Interviewer: The target is an ArsR family transcriptional regulator from Alphaproteobacteria.

Target sequence: MVERFTDSDSLFRALSDGTRRAMLERLSQCDMTVGALAEPLEMSLAAASKHIGVLEEAGLIRRQKRGRERVCSLDPRGLEAVRDWAERYVGFWNERLDALDRALKELDDE

Starting minibinder: QSLDELEIAEYKDSWYWVAEDIVEEQFDEDGDDITLTADKAREILELAEEYREADKNGEVDEEEAADEMAERVEEILLA

Modelled complex:
């Protein structure tokens, strides 16, 4: 069974590496082959491919064929999962900040 | 044919992606000099599985292991 695999452990493992975050930043600018991502990082194709595979396992990118080339692009679903995870906790804190803000406004008549 | 089987591996596992990328690069560089037989394809898939298992056990440095596997894949293709 093949599924879209996007659990939080995979997402945070993928994002914890600075090289992989740099690859994501470059992919935010345009779609690229694995070789194009590897060249400025001065790493082998194999090493770059491993990083790309980790990103794809996490659902942060996808690979697709364009002619003979395989091109990587951002997969918004992985980033949406990270956003949704964060929002579950930010909403909690925003409620606390809103309560504080109301209290401060009641005290602050300046 | 057998490369197609490698390409259709729907495992979302990075070690199989590494194997596929190395095979594709080798064909781009030396396509006239290599032939991917069914036996070679099977050997490459078994190799990817070995690295996947070692990685799950925490036994690998991912970048070093990827480079090592790439050398072994290239040897299989050029044999």
């Amino acid at each position: 069974m093949v599924e879209r695999f996007t659990d939080s452990d995979s997402l945070f493992r993928a994002l914890s590496d600075g090289t992989r975050r740099a690859m994501l930043e470059r992919l935010s600018q345009c779609d690229m082959t694995v070789g194009a991502l590897a060249e400025p990082l001065e790493m082998s194709l194999a090493a770059a491919s491993k990083h790309i595979g980790v990103l794809e396992e996490a659902g942060l990118i996808r690979r697709q064929k364009r002619g003979r080339e395989r091109v990587c692009s951002l997969d918004p679903r992985g980033l949406e999962a990270v956003r949704d995870w964060a929002e579950r906790y930010v909403g909690f804190w925003n409620e606390r900040l809103d309560a504080l803000d109301r209290a401060l406004k009641e005290l602050d008549d300046e | 044919q057998s490369l197609d089987e490698l390409e259709i591996a729907e495992y979302k596992d990075s070690w199989y992606w590494v194997a596929e990328d190395i095979v594709e690069e080798q064909f781009d560089e030396d396509g006239d000099d290599i032939t991917l037989t069914a036996d070679k394809a099977r050997e490459i898939l078994e190799l990817a599985e070995e690295y996947r298992e070692a990685d799950k056990n925490g036994e690998v440095d991912e970048e070093e292991a990827a480079d090592e596997m790439a050398e072994r894949v290239e040897e299989i293709l050029l044999a």

Designer: All structures and binding outcomes discussed here are computed, not measured.

Interviewer: What happens with the binder mutations D13S and D55E?

Designer: Loop residue D13 lies near the target's E57, another acid, while D55 in helix 2 forms a salt bridge with target K50. The predicted effect is strongly positive, and this variant becomes the current lead. S13 only grazes E57, and E55 reaches target R13 as well as K50. Less repulsion and a longer acidic side chain may both help.

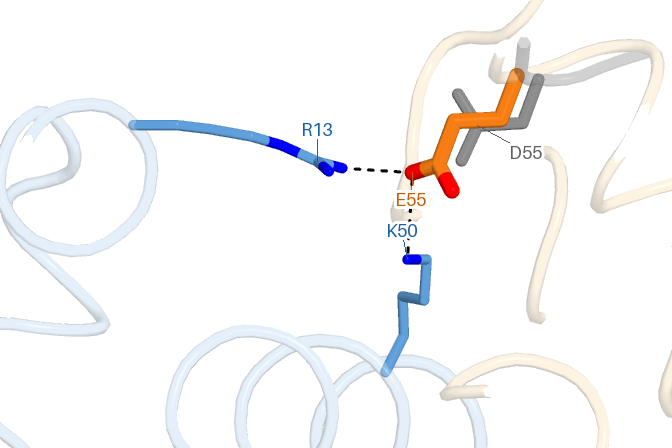
D55E is shown with the old side chain gray, the new one orange, and target R13 and K50 blue. Throughout, dashed lines are the polar contacts of just the one model drawn; the discussion ignores those that don't recur across predictions.

Interviewer: How about W15I and W17S in helix 1?

Designer: W15 rests against target K50. W17 lies against target R63 and R70, with a backbone hydrogen bond to S49. The variant is expected to be a much weaker binder. No reliable bound arrangement emerges, perhaps because the smaller replacements cover less of those long basic side chains.

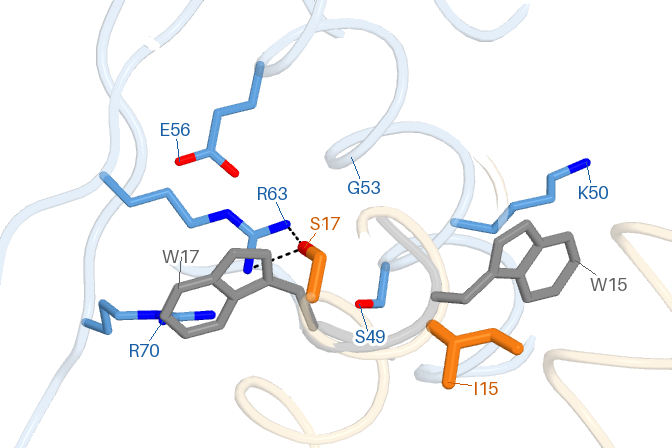
W17S and W15I appear with target S49, K50, R63 and R70.

Interviewer: And E25L, E55Q and E63Q, one in each helix?

Designer: E25 touches target L45, E55 pairs with target R13 and K50, and E63 contacts target A47 and hydrogen-bonds to H51. The calculation heavily disfavors this combination and cannot place the binder with confidence. Removing these negative charges plausibly reduces attraction to a basic surface.

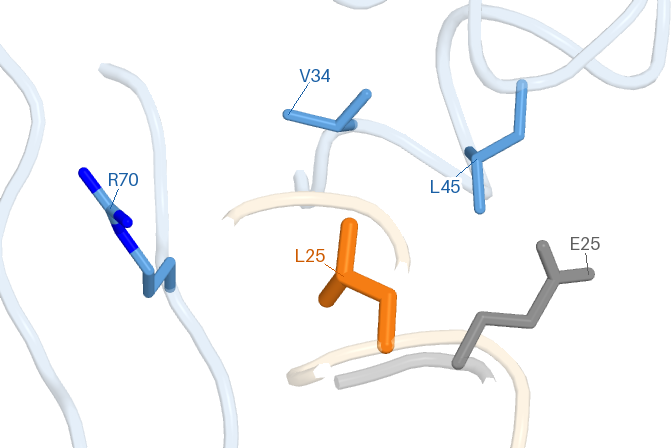
E25L is drawn with target V34, L45 and R70.

Interviewer: What do E63R and D67S do in helix 3?

Designer: They alter E63's site against target A47 and H51, and D67, which hydrogen-bonds to target S44. Together they are predicted to destabilize the complex. S67 keeps the bond to S44, but R63 hardly reaches H51. That points toward position 63, although the lost charge at 67 could also matter.

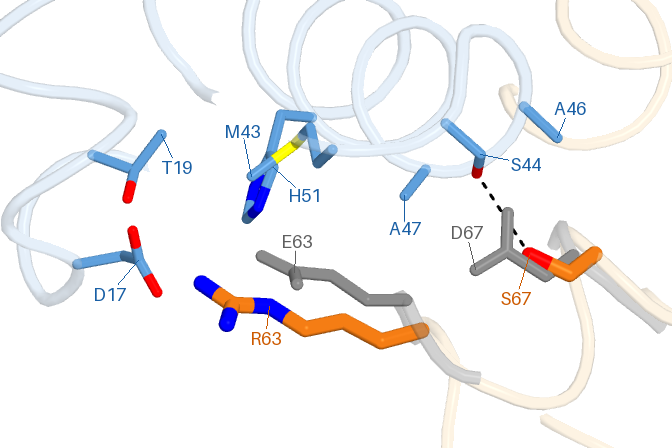
E63R and D67S are shown near target S44, A47 and H51.

Interviewer: What about S14K with V18H?

Designer: In helix 1, S14 sits against target K50 and G53, hydrogen-bonding to K50 and, through the backbone, to E57. V18 nestles among target A46, S49 and K50. The predicted effect is strongly negative, with no dependable binding geometry. Larger polar residues probably fit poorly here, and lysine would bring a positive charge beside K50.

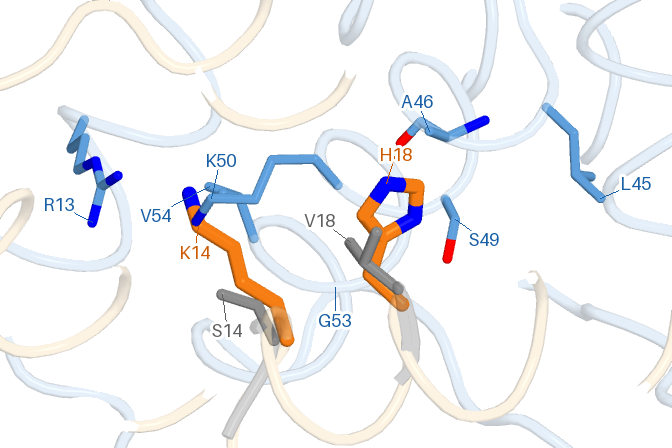
S14K and V18H are laid onto the earlier design's pose beside target A46, S49, K50 and G53.

Interviewer: How does the variant with W17T, E24D and R52D fare?

Designer: W17 leans on target R63 and R70, E24 pairs with that same R70, and R52 in helix 2 has no consistent partner. The variant is favored by the calculation and becomes the current lead. T17 contacts target G53 and hydrogen-bonds to R63, D24 keeps its salt bridge, and D52 makes no steady contact. Binder S2 and D4 also engage target K65. Tryptophan is thus dispensable at 17 in this combination, though no single mutation can take the credit.

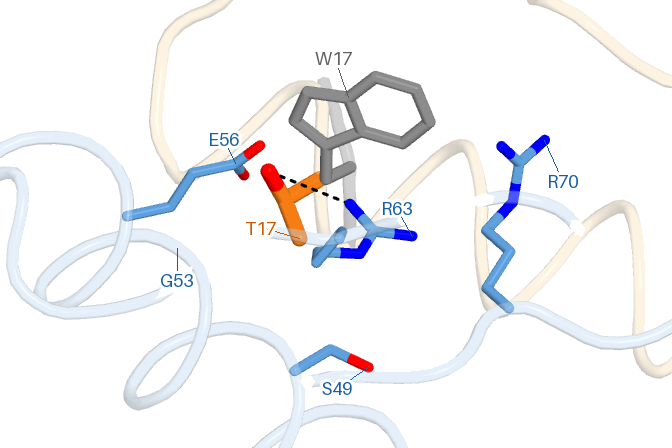
W17T appears among target S49, G53, E56, R63 and R70.

Interviewer: What follows from S2Q, D24F and E63H?

Designer: Loop residue S2 hydrogen-bonds to target K65, D24 pairs with target R70, and E63 meets target A47 and H51. A much weaker binder is expected. Q2 loses its contact, F24 lies against K65 and R70, and H63 merely brushes target D17 and H51. The aromatic packing apparently cannot make up for the lost polar interactions.

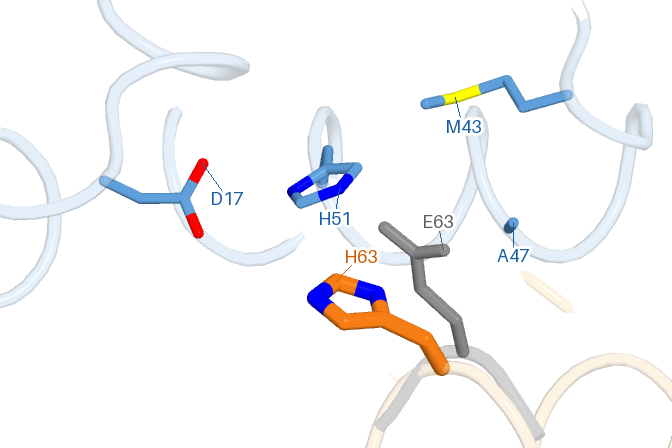
E63H is shown with target D17, M43, A47 and H51.

Interviewer: And S14D with D21Y?

Designer: S14 now fits against target K50, G53 and V54. Further along helix 1, D21 hydrogen-bonds to target S49 and forms a salt bridge with R63. This pair is predicted to destabilize the complex greatly, leaving its structure uncertain. Aspartate at 14 may be repelled by target E57, while tyrosine removes the charge facing R63.

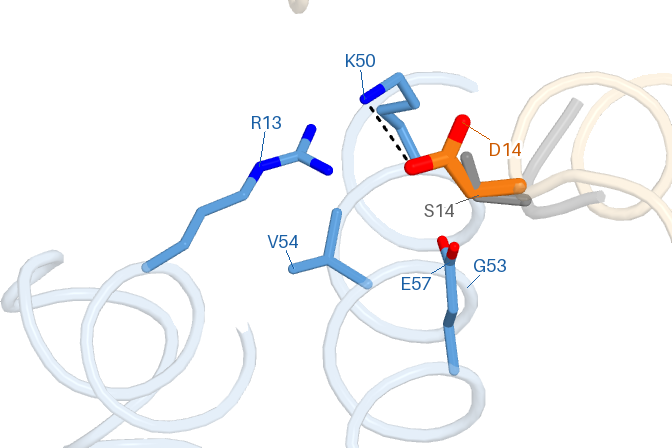
S14D is drawn beside target K50, G53, V54 and E57.

Interviewer: What about K12H and E55D?

Designer: Loop residue K12 has only marginal contact with target E57, and E55 pairs with target K50. Here the predicted effect is negative. H12 stays marginal, while D55 scarcely reaches K50. The shorter acid is a likely cause, consistent with the earlier gain when E55 came in, although neither variant isolates it.

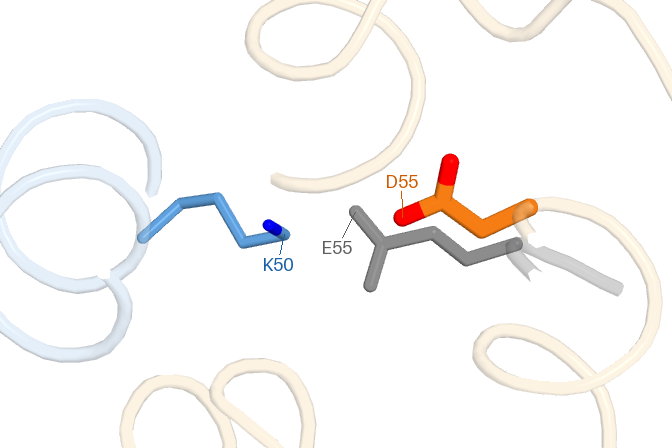
E55D appears with target K50.

Interviewer: How do E5D and W15E turn out?

Designer: E5, in the opening loop, forms a salt bridge with target K65, and W15 covers target K50. The variant is strongly disfavored by the calculation, which finds no trustworthy placement. Both variants replacing W15 fare badly, suggesting that its broad ring suits the hydrocarbon stem of K50, but each carries another mutation.

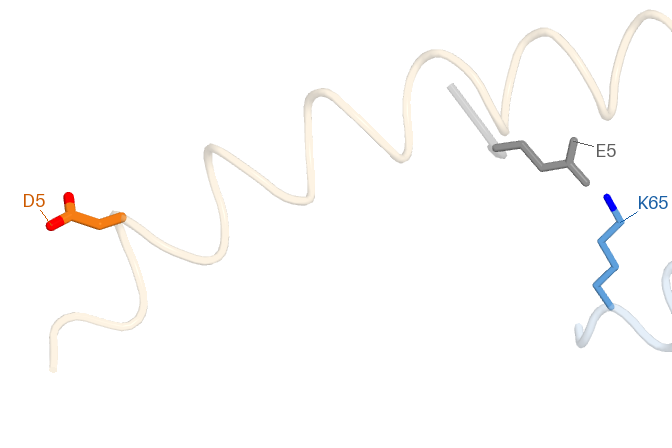
E5D is laid onto the earlier design's pose near target K65.

Interviewer: What happens with T17H and A66L?

Designer: T17 touches target G53 and hydrogen-bonds to R63, while A66 in helix 3 meets target A46. This is expected to be a far weaker binder. There are no reliable new contacts to inspect, but crowding seems plausible, since both mutations add bulk opposite small target residues.

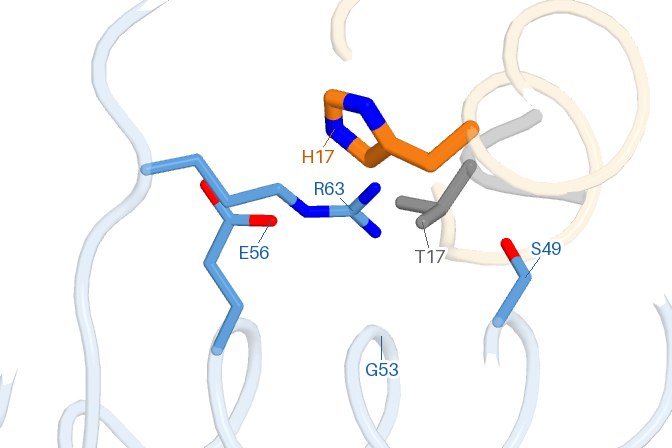
T17H is shown with target S49, G53, E56 and R63.

Interviewer: And D30Y with A38R?

Designer: Neither D30 in helix 1 nor A38 in helix 2 makes lasting contact with the target. The mutations are predicted to stabilize the complex, and both carry forward into the current lead. The new side chains have no steady target partners either, so the contacts do not explain the gain.

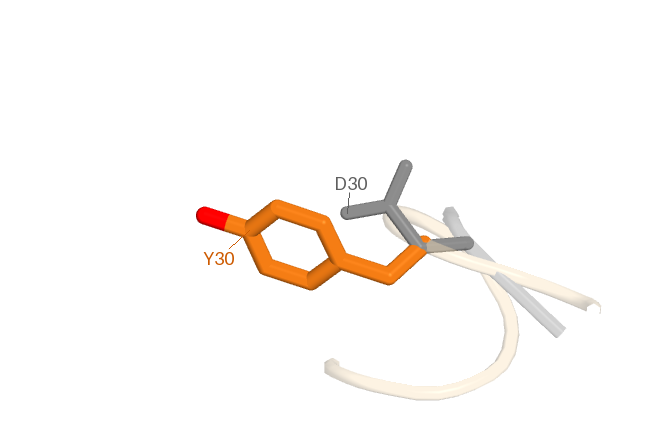
D30Y is shown with no target residue close enough to be drawn.

Interviewer: What do E63Y and D67V do?

Designer: E63 and D67 hydrogen-bond to target H51 and S44, respectively. The calculation disfavors the variant. Y63 hydrogen-bonds to target R20 and H51 and lies against A47 and K50, but V67 only skims S44 and A46, and binder E62 loses its salt bridge to R20. Those losses may outweigh what the tyrosine adds.

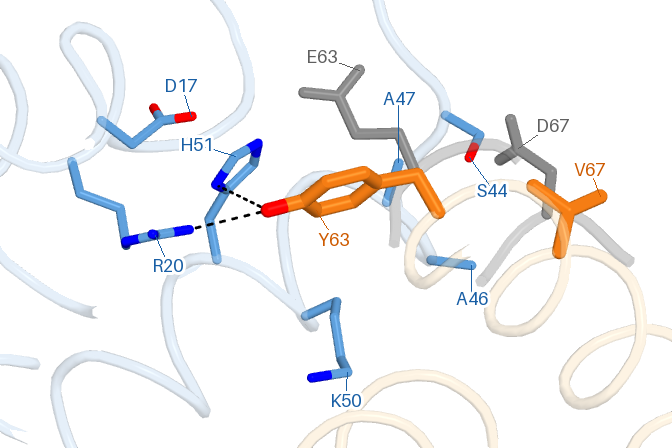
E63Y and D67V appear with target R20, S44, A47, K50 and H51.

Interviewer: How about K12E, E55D and A66L together?

Designer: K12 grazes target E57, E55 bridges target R13 and K50, and A66 sits against target A46. The predicted effect is sharply negative, and no convincing complex results. E55D and A66L each appear in an earlier disfavored variant, so shorter reach and crowding are again suspects. E12 could also repel E57.

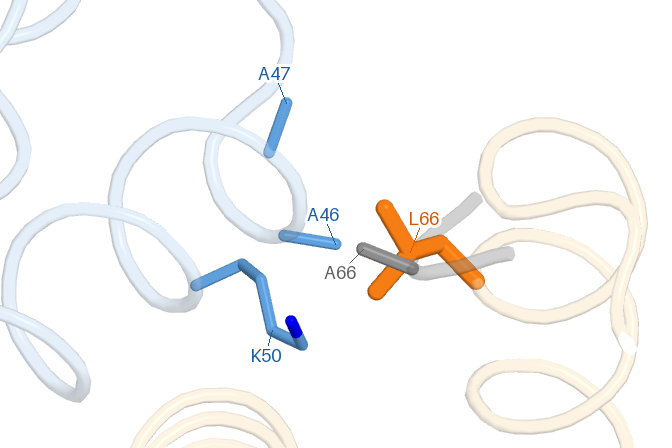
A66L is drawn beside target A46, A47 and K50.

Interviewer: What comes of Y11R and E20D?

Designer: Loop residue Y11 lightly brushes target E57. E20 in helix 1 forms salt bridges with target R63 and R70 and lies along R70. A weaker binder is expected. R11 has no stable contact, and D20 keeps both bridges but rests against R63 instead. With the charge pairing intact, the contacts offer no clear explanation.

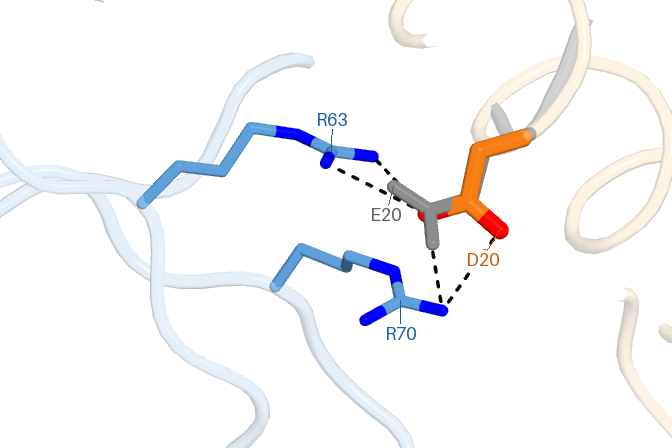
E20D is shown with target R63 and R70.

Interviewer: And V18G, D21Y and E25M?

Designer: V18 fits against target A46, S49 and K50, D21 engages target S49 and R63, and E25 touches target L45. These mutations are predicted to destabilize the complex severely. G18 makes almost no contact, while M25 stays on L45. Y21 reaches target V34, I52 and C72 and hydrogen-bonds to E56 and R63. Losing valine's packing and aspartate's salt bridge probably costs more than this returns, and glycine may loosen the helix.

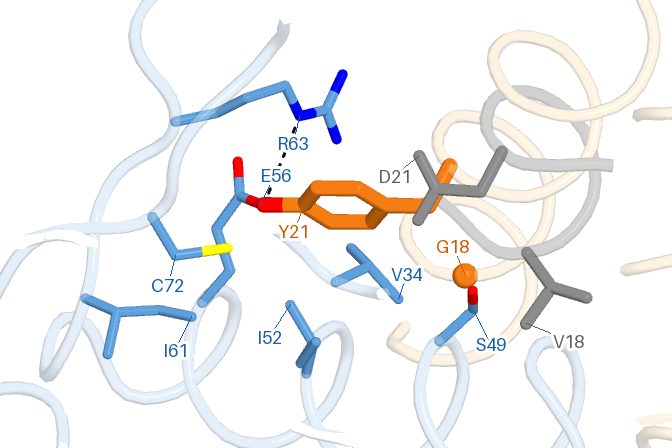
D21Y and V18G appear with target V34, S49, I52, E56, R63 and C72.

Interviewer: What about V18F with D21S?

Designer: Again, V18 occupies the patch at target A46, S49 and K50, and D21 links target S49 and R63. The calculation strongly disfavors the pair and yields no secure placement. Phenylalanine may be too large where glycine seems too small, and serine cannot form a salt bridge.

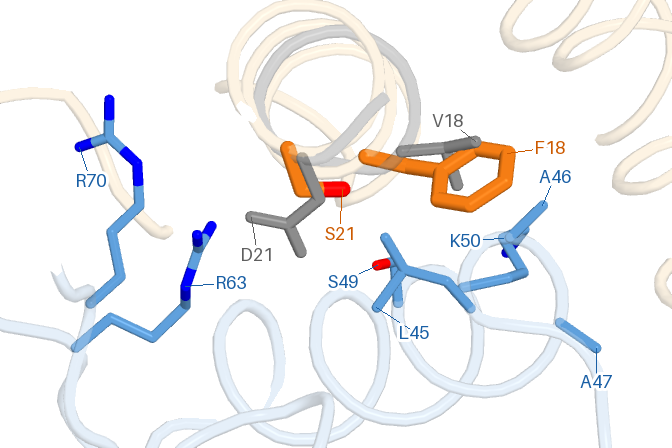
V18F and D21S are laid onto the earlier design's pose near target A46, S49, K50 and R63.

Interviewer: Which design is best overall?

Designer: The one carrying D13S, W17T, E24D, D30Y, A38R, R52D and D55E. It is expected to be a much stronger binder than the starting design, and its interface is predicted with confidence.

Final sequence: QSLDELEIAEYKSSWYTVAEDIVDEQFDEYGDDITLTRDKAREILELAEEYDEAEKNGEVDEEEAADEMAERVEEILLA

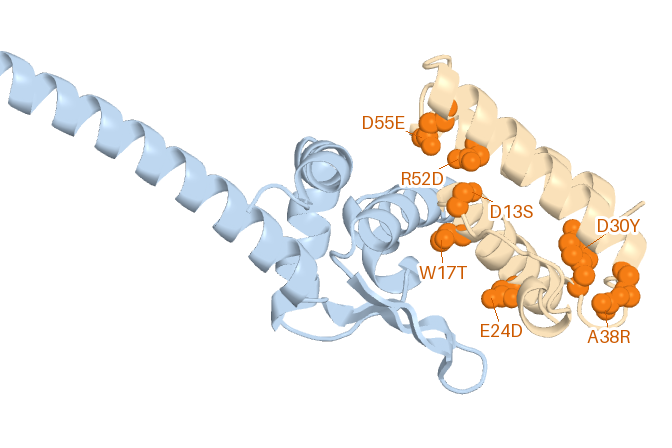
The whole final complex shows the target in pale blue, the binder in pale orange, and side chains that differ from the start as orange spheres.

Interviewer: So what does this target want from a binder?

Designer: The predictions favor a close-fitting center surrounded by acids. On the binder, compact S14 and T17 lie over target G53, medium-sized V18 meets target A46, S49 and K50, and W15 covers K50. Binder I22 and the small A66 add nonpolar contact with target A46.

Around that center, binder E20, D21 and D24 pair with the target's R63 and R70 patch, and binder E5 with target K65. The long acids E55 and E62 reach the target's R13, R20 and K50 cluster, while binder E63 and D67 hydrogen-bond to target H51 and S44.

The calculations disfavor variants that put charge at 14, change the size of 18, enlarge 66, replace W15, shorten E55 or strip away those partnered acids, even when an aromatic replacement adds contacts. Because the mutations always come in groups, each preference for a single position remains an inference.